# Editing a minibinder against a sesame pentatricopeptide repeat protein

The target is a pentatricopeptide repeat-containing protein from Sesamum.

Target sequence: MSSPKNLNTAAARILHLLATRCETPSHLHQILAQLLIQNLRSDTTVAHRFITACHSLNLLSSAAFPLYINNLTTPHTFVCNTLLKAFSHSSAPQKSPIIYSYMHRNAISVNNYSFPFVLKALADLKLVKEGTNVPLELVA

Starting binder: NEELKEEVEEEIRKGKKGSTPEDHIEYLKKEIKKIKKKKNKSKKDKLYLLILERRLEAGEEFYEKLKKEN

Predicted structure:
Amino acid sequence: MSSPKNLNTAAARILHLLATRCETPSHLHQILAQLLIQNLRSDTTVAHRFITACHSLNLLSSAAFPLYINNLTTPHTFVCNTLLKAFSHSSAPQKSPIIYSYMHRNAISVNNYSFPFVLKALADLKLVKEGTNVPLELVA
Amino acid sequence: NEELKEEVEEEIRKGKKGSTPEDHIEYLKKEIKKIKKKKNKSKKDKLYLLILERRLEAGEEFYEKLKKEN
């Protein structure tokens, strides 16, 4: 499978839109449509930028998670790690262990970035669940 | 102190070796032992120890659950 020039050009256009024209959920959904039409879901650079935009707009759970974590296709390790990191620093850190379990079940390779992000999420959740007041210095 | 938290988290990320959960758990155990042996613990040492202990506990629990899924 080669990387044809048209695919690289479409990726560049979507990356530009994410950087310059993605200020609202409506903008993000329009860019998502283009990402799907151009078959760029598997492009790791596009995925990273899209997930980052979802994080900024608080759309990780509603857009990023269902796009990548599903039973139809499996994403590359880098994309999963991007999601692990993003959710670990979000209002929904419980998704990170879910994503790690998904990687395990689907035999998606883990690396030295994968487990630590999950542990951050789990440790933060455990402290809140125990009723311990998590000091601001520990929650980032 | 936000700056102290960021410094501690970066040190944890820098210190990991290898790619497996077992490698990371062993790293956490070693770092906890080092801090516990210090006679005079700084504010940074105390924060680091708390973070490491919570991560070790969570990591061991989660990894055991993952192993049982197989």
């Amino acid at each position: 499978m080669s990387s044809p020039k048209n695919l690289n050009t479409a990726a560049a256009r979507i990356l530009h839109l994410l950087a310059t024209r993605c200020e609202t959920p409506s903008h993000l959904h329009q860019i998502l449509a283009q990402l799907l039409i151009q078959n760029l879901r598997s492009d790791t650079t596009v995925a990273h930028r899209f997930i980052t935009a979802c994080h900024s707009l608080n759309l990780l759970s509603s857009a990023a998670f269902p796009l990548y974590i599903n039973n139809l296709t499996t994403p590359h390790t880098f994309v999963c790690n991007t999601l692990l990191k993003a959710f670990s620093h979000s209002s929904a850190p419980q998704k990170s262990p879910i994503i790690y379990s998904y990687m395990h079940r689907n035999a998606i390779s883990v690396n030295n970035y994968s487990f630590p992000f999950v542990l951050k999420a789990l440790a933060d959740l455990k402290l809140v669940k125990e009723g311990t007041n998590v000091p601001l210095e520990l929650v980032a | 102190n936000e700056e102290l938290k960021e410094e501690v988290e970066e040190e944890i990320r820098k210190g990991k070796k290898g790619s497996t959960p077992e490698d990371h758990i062993e790293y956490l155990k070693k770092e906890i032992k080092k801090i516990k042996k210090k006679k005079n613990k700084s504010k940074k040492d105390k924060l680091y120890l708390l973070i490491l202990e919570r991560r070790l506990e969570a990591g061991e629990e989660f990894y055991e659950k993952l192993k049982k899924e197989n």

Nothing here was measured in a lab: the structures and the effects on binding are all computational predictions.

## Step 1: G18S and R54V

The binder's loop residue G18 grazes target N112, and R54, in its third helix, rests against target L127. For the G18S/R54V variant, we'd expect binding on par with the starting design, which remains the incumbent.

S18 finds no lasting partner, while V54 meets the target's A123, K126 and L127. The pose shifts, bringing the binder's N-terminus onto the target but lifting its I25 off target F115, so gains and losses may cancel.

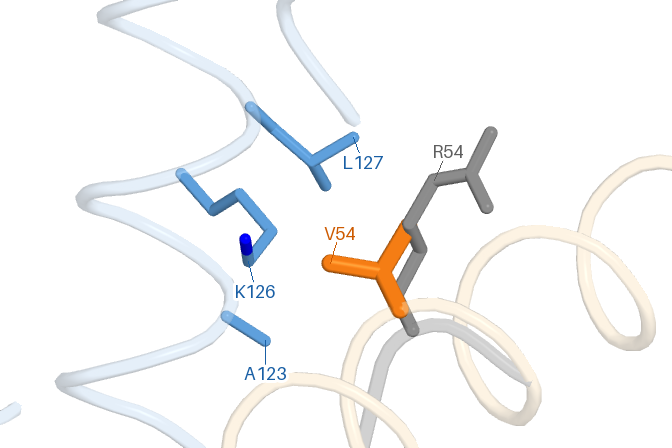
R54V beside target A123, K126 and L127, with the old side chain gray, the new one orange and target residues blue. Dashes in these pictures mark polar contacts in a single prediction; the description keeps to bonds found in a majority of the models.

## Step 2: E9K and L47I

Binder E9, in the first helix, brushes target K120; L47, in the third, has no regular partner. The predicted outcome for target engagement is a loss.

The binder shifts, I47 reaches target L138, and K9 makes no lasting contact. Putting a positive charge near K120 may be unfavorable, though neither replacement is tested alone.

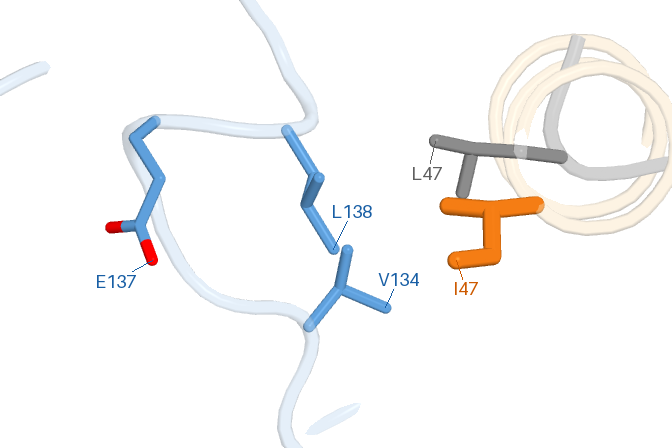
L47I with target V134, E137 and L138.

## Step 3: H24F

H24, in the binder's second helix, lies against target F115 and P116. When H24F is introduced, the modelled complex is about as tight as before, and the incumbent stays.

Phenylalanine keeps both contacts and adds target L119 in a shifted pose. Either ring seems to suit this nonpolar patch.

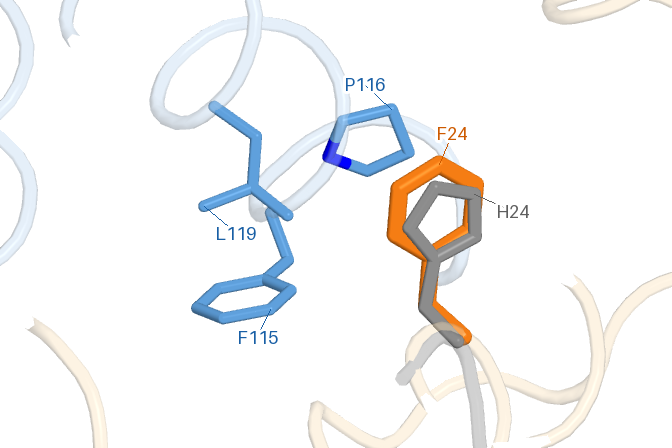
H24F with target F115, P116 and L119.

## Step 4: K5L and G59Y

Binder K5, in the first helix, has no stable target contact, while G59, in the third, just reaches target F115 and L119. In silico, the variant's affinity falls far below the incumbent's.

No reliable pose emerges. Tyrosine may be too bulky for the space glycine occupied, but K5L could contribute too.

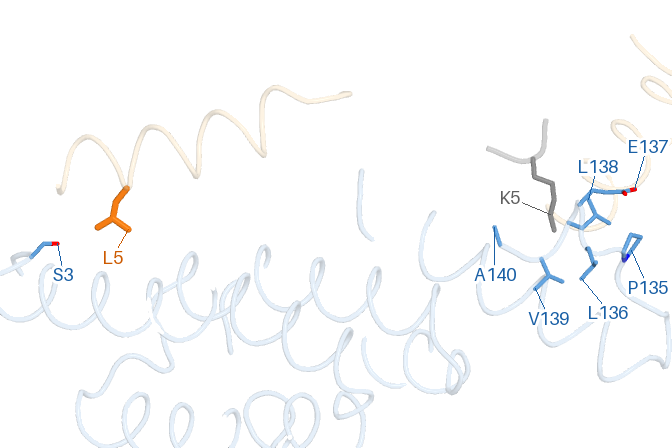
K5L, with the variant laid onto the earlier design's pose, near target S3 and P135 through A140.

## Step 5: F62Y

F62, in the binder's third helix, nestles among the target's P97, Y100, F115, V118 and L122. With F62Y, the binder is predicted to hold the target less firmly.

Tyrosine keeps the same neighbors, but the pose moves. Its hydroxyl probably costs more to bury than this largely hydrophobic pocket repays.

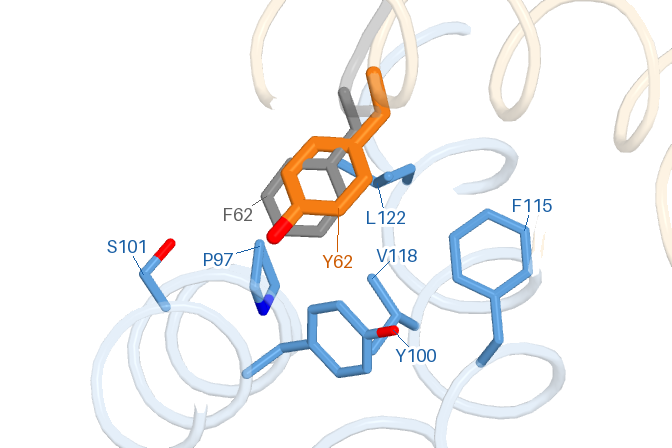
F62Y among target P97, Y100, S101, F115, V118 and L122.

## Step 6: R54L and E61L

On the binder's third helix, R54 leans on target L127 and E61 forms a salt bridge with target K126. Together, R54L and E61L weaken predicted binding.

The variant's placement is uncertain. Leucine cannot pair with lysine's charge, and position 54 accepted valine in step 1, so the missing salt bridge is a plausible, unproven cause.

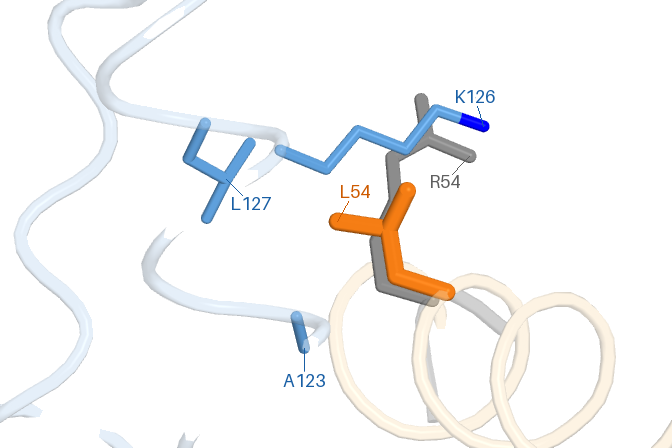
R54L with target A123, K126 and L127.

## Step 7: K16P and A58V

Binder K16, in a loop, skims target P116, and A58, in the third helix, touches target L122. We'd expect this variant to bind more strongly, and it becomes the incumbent.

V58 spans the target's L122, A123 and K126, and binder R13 gains contact with target F117. The new proline has no steady partner. Valine may fill space that alanine left empty, while proline may stiffen the loop; the two effects aren't separated.

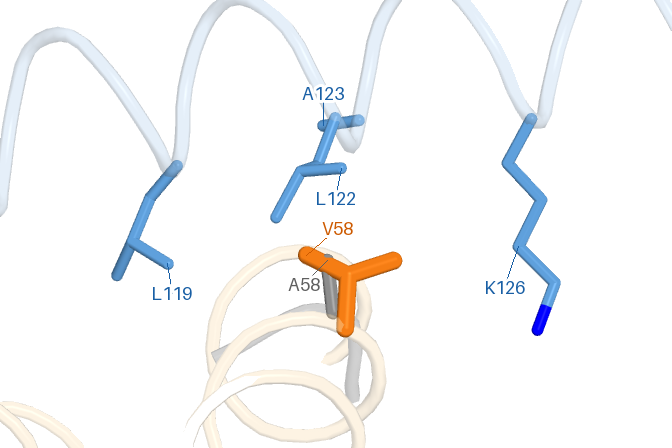
A58V with target L119, L122, A123 and K126.

## Step 8: K46G and F62Y

In the binder's third helix, K46 lightly touches target L138 and A140, and F62 occupies its hydrophobic pocket. The computed outcome for target engagement is a large loss.

G46 has no lasting contact. Y62 stays in the pocket and hydrogen-bonds to target S101 and the backbone of target P97, evidently without enough benefit. Tyrosine was already unfavorable alone, and glycine may also loosen the helix.

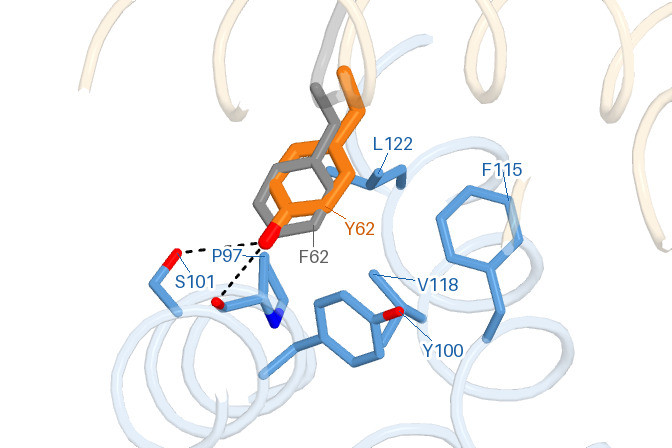
F62Y surrounded by target P97, Y100, S101, F115, V118 and L122.

## Step 9: R54M and R55V

Binder R54 now touches target A123, and its neighbor R55 lies along target L119 and K120. When both replacements are introduced, the predicted complex is much weaker.

The binder cannot be placed reliably. Arginine's long stem can cover nonpolar surface while its charged tip stays in water, which valine at 55 cannot imitate. R54M may share the blame.

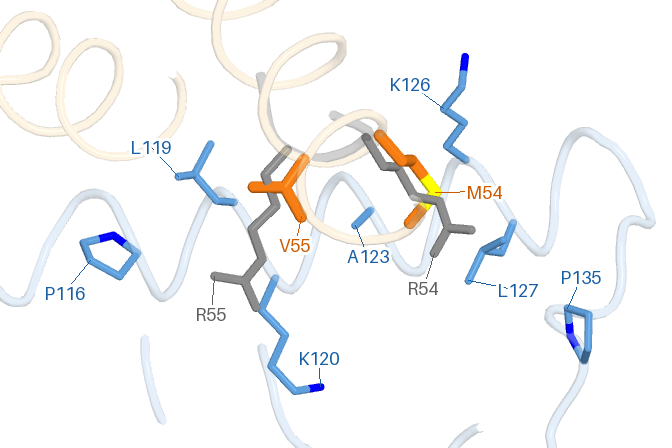
R55V and R54M near target residues including L119, K120, A123 and L127.

## Step 10: L50A

L50, in the binder's third helix, makes only glancing contact with target L138. In silico, the L50A variant's affinity improves, making it the incumbent.

Alanine has no steady target contact. Elsewhere, binder I12 gains target P116 and binder R13 leaves target F117. Binder E9 loses its salt bridge to target K120, but also escapes the like charge of target D124. Trimming leucine may let the helices settle better, so the benefit looks indirect.

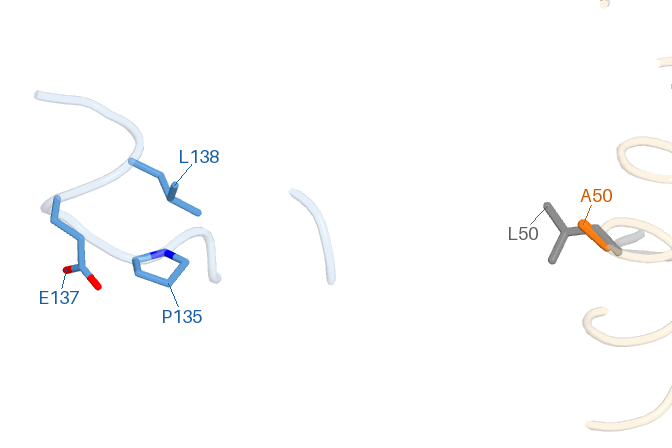
L50A with target P135, E137 and L138.

## Step 11: E6W and P21F

Binder E6, in the first helix, has no regular partner; P21, at the start of the second, sits against target F115. With E6W and P21F, the binder is expected to hold the target far less firmly.

W6 finds no partner, while F21 reaches target Y100, F115 and L119. However, the binder's I12, R13 and S19 lose target P116, Y113 and N111, respectively. The bulky ring may displace this part of the binder, though its effect isn't isolated.

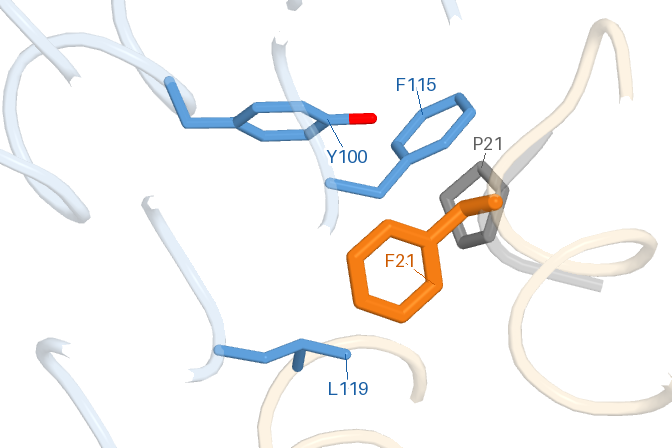
P21F with target Y100, F115 and L119.

## Step 12: I25K

I25, in the binder's second helix, only grazes target F115 in the incumbent. I25K sharply weakens predicted binding.

Lysine makes no stable contact, and the changes spread: binder F62 loses target F115, I12 loses target P116, and S19 loses target N111. Isoleucine may support the surrounding hydrophobic packing in a way a charged side chain cannot.

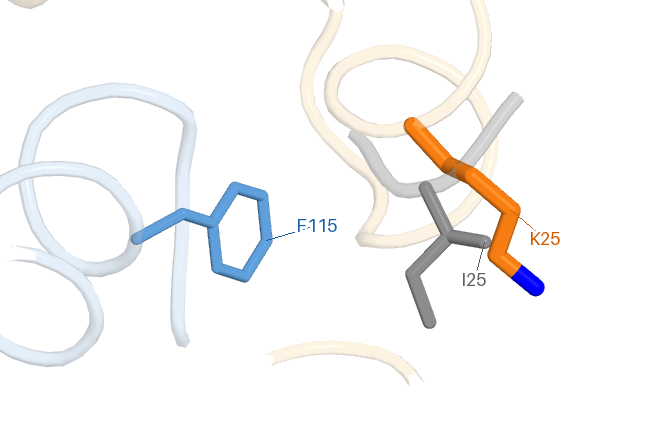
I25K beside target F115.

## Step 13: R55G

Binder R55 stretches across target L119 and K120. For the R55G variant, we'd expect far weaker binding than the incumbent's.

No dependable pose is found. This replacement comes alone, so position 55 itself matters, probably because glycine both removes the contact surface and destabilizes the helix.

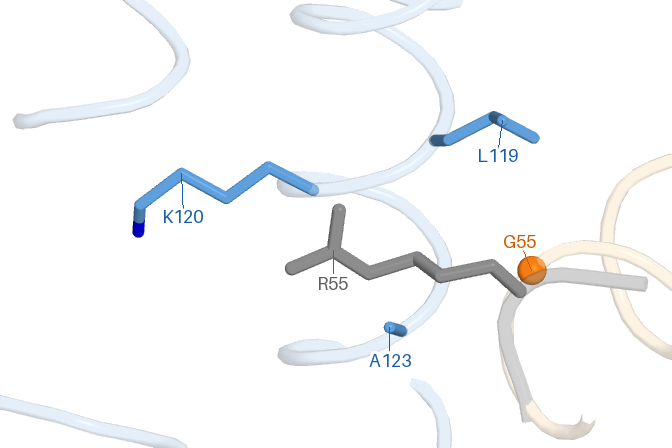
R55G with target L119, K120 and A123.

## Step 14: I25N and E61D

Binder I25 brushes target F115, and E61 now has only slight contact with target K126. The predicted outcome for engagement is a steep loss.

N25 still grazes F115, the shorter D61 has no steady partner, and binder I12 leaves target P116. A polar residue at 25 may disturb packing, as lysine seemed to, although reduced reach at 61 could also matter.

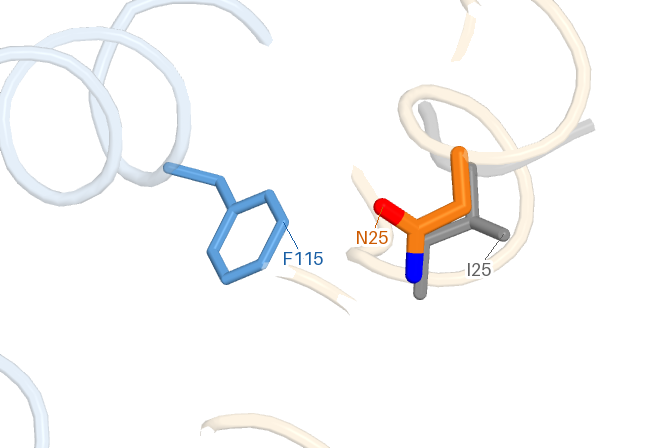
I25N beside target F115.

## Step 15: F62T

Binder F62 fills the pocket lined by target P97, Y100, F115, V118 and L122. When F62T is introduced, the modelled complex is far weaker.

The pose becomes unreliable. Threonine is small and partly polar, so it likely leaves the pocket underfilled. Taken with tyrosine, this suggests a preference for a large, purely nonpolar side chain.

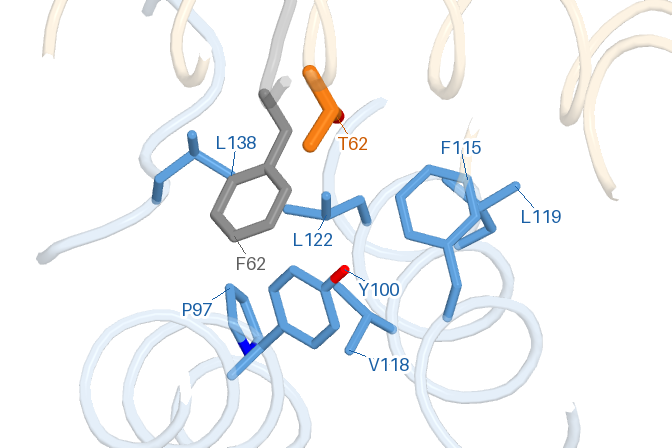
F62T with target residues including P97, Y100, F115, V118 and L122.

## Step 16: R55L and V58I

Binder R55 contacts target L119 and K120, and V58, a helical turn away, meets target L122, A123 and K126. In silico, this variant's affinity drops far below the incumbent's.

There is no trustworthy pose to inspect. Every variant lacking R55 has fared this way, so losing arginine may be explanation enough, leaving isoleucine's fit at 58 unresolved.

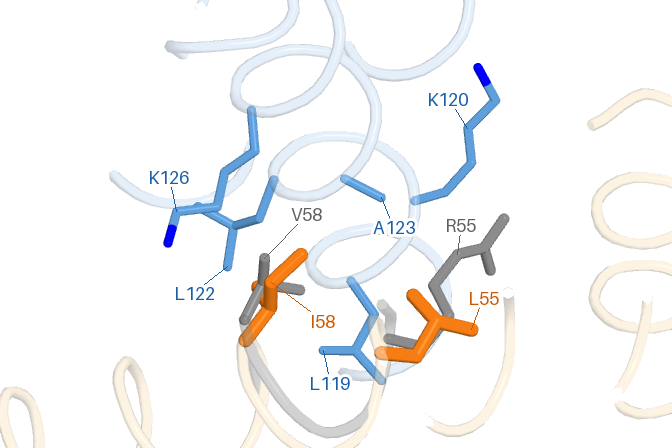
V58I and R55L with target L119, K120, L122, A123 and K126.

## Step 17: V58A and L66M

Binder V58 covers target L122, A123 and K126, while L66, late in the same helix, lies against target Y100, S101 and H104. With V58A and L66M, the predicted grip on the target is much less firm.

A58 retains only L122, M66 loses S101, and binder I12 leaves target P116. This fits the idea that valine fills useful space, though flexible methionine may also fit less snugly than leucine.

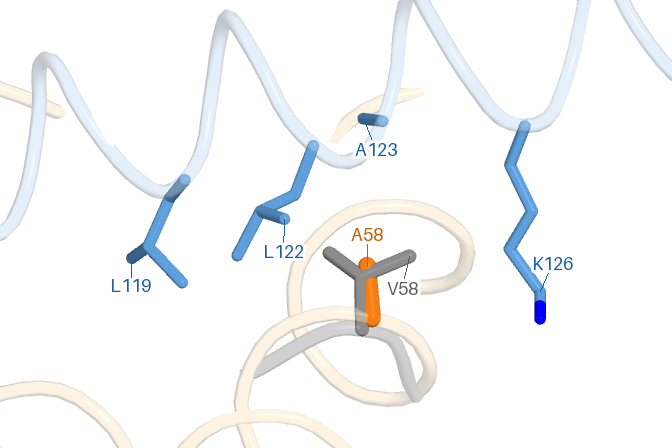
V58A with target L119, L122, A123 and K126.

## Step 18: H24Q

Binder H24 now rests against target N112, F115 and P116. H24Q weakens predicted binding.

Glutamine keeps F115 and P116 but loses N112, and the binder's first helix gives up contacts with target Y113, P116 and K120. Since phenylalanine was tolerated earlier, a flat ring may matter more here than polarity.

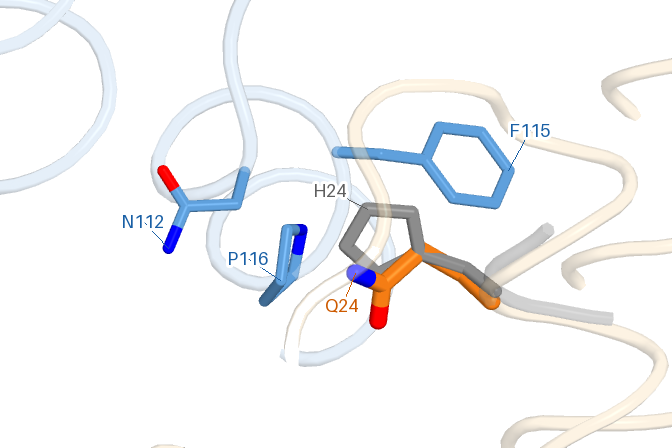
H24Q with target N112, F115 and P116.

## Step 19: S19G and L28F

The binder's loop residue S19 touches target N111, and L28, in its second helix, just reaches target L119. We'd expect this variant to bind more strongly, and it takes over as the incumbent.

The backbones of binder G19 and P16 hydrogen-bond to target N112. F28 settles against target L119, as does V58, which leaves target A123; binder N70 loses its hydrogen bond to target H104. Glycine may let the loop bend closer while phenylalanine fills a hydrophobic gap, but neither is tested alone.

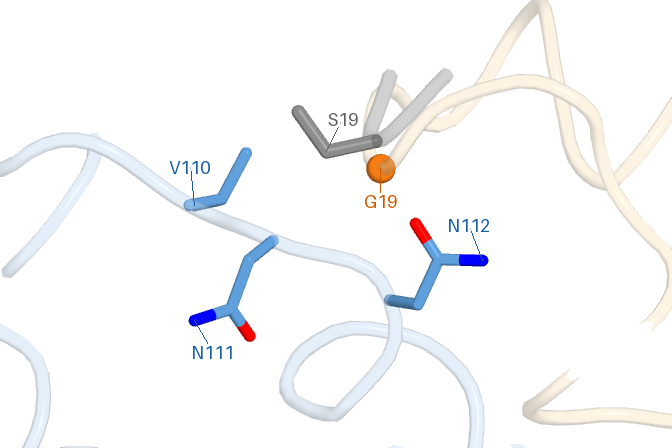
S19G with target V110, N111 and N112.

## The resulting design

The best design overall comes from step 19 and carries K16P, S19G, L28F, L50A and A58V. It is predicted to bind far better than the starting design, with a confidently modelled interface.

Final binder: NEELKEEVEEEIRKGPKGGTPEDHIEYFKKEIKKIKKKKNKSKKDKLYLAILERRLEVGEEFYEKLKKEN

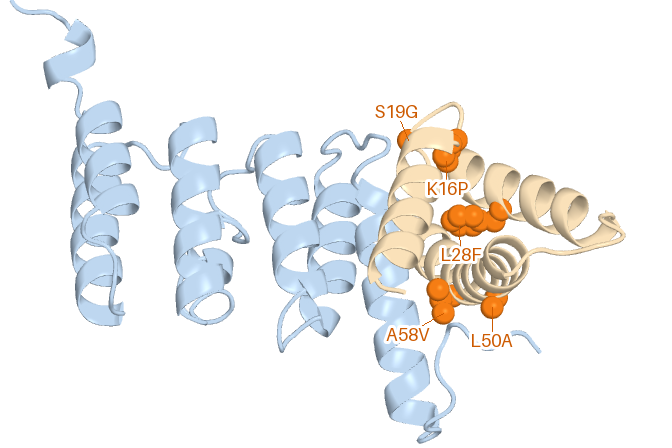
The final complex, with the target pale blue, the binder pale orange and side chains that differ from the start as orange spheres.

## What this target wants

The predictions favor a hydrophobic center, with binder F62 in the pocket formed by target P97, Y100, F115, V118 and L122. They also favor keeping arginine at binder position 55, a ring at 24 and nonpolar isoleucine at 25, along with a small residue at 50.

Support from paired replacements is less direct. It points to valine at 58 and phenylalanine at 28 beside target L119, leucine at 66 against target Y100 and H104, and a loop with P16 and G19 that offers its backbone to target N112. At the edge, binder E57 and E61 pair with target K126, and R54 with target E130.

The models argue against a hydroxyl or a small side chain at 62, polar residues at 25, shortening R55 and, more tentatively, bulky rings at 21 or 59. Extra contacts alone do not ensure better predicted binding, especially when neighboring ones are lost.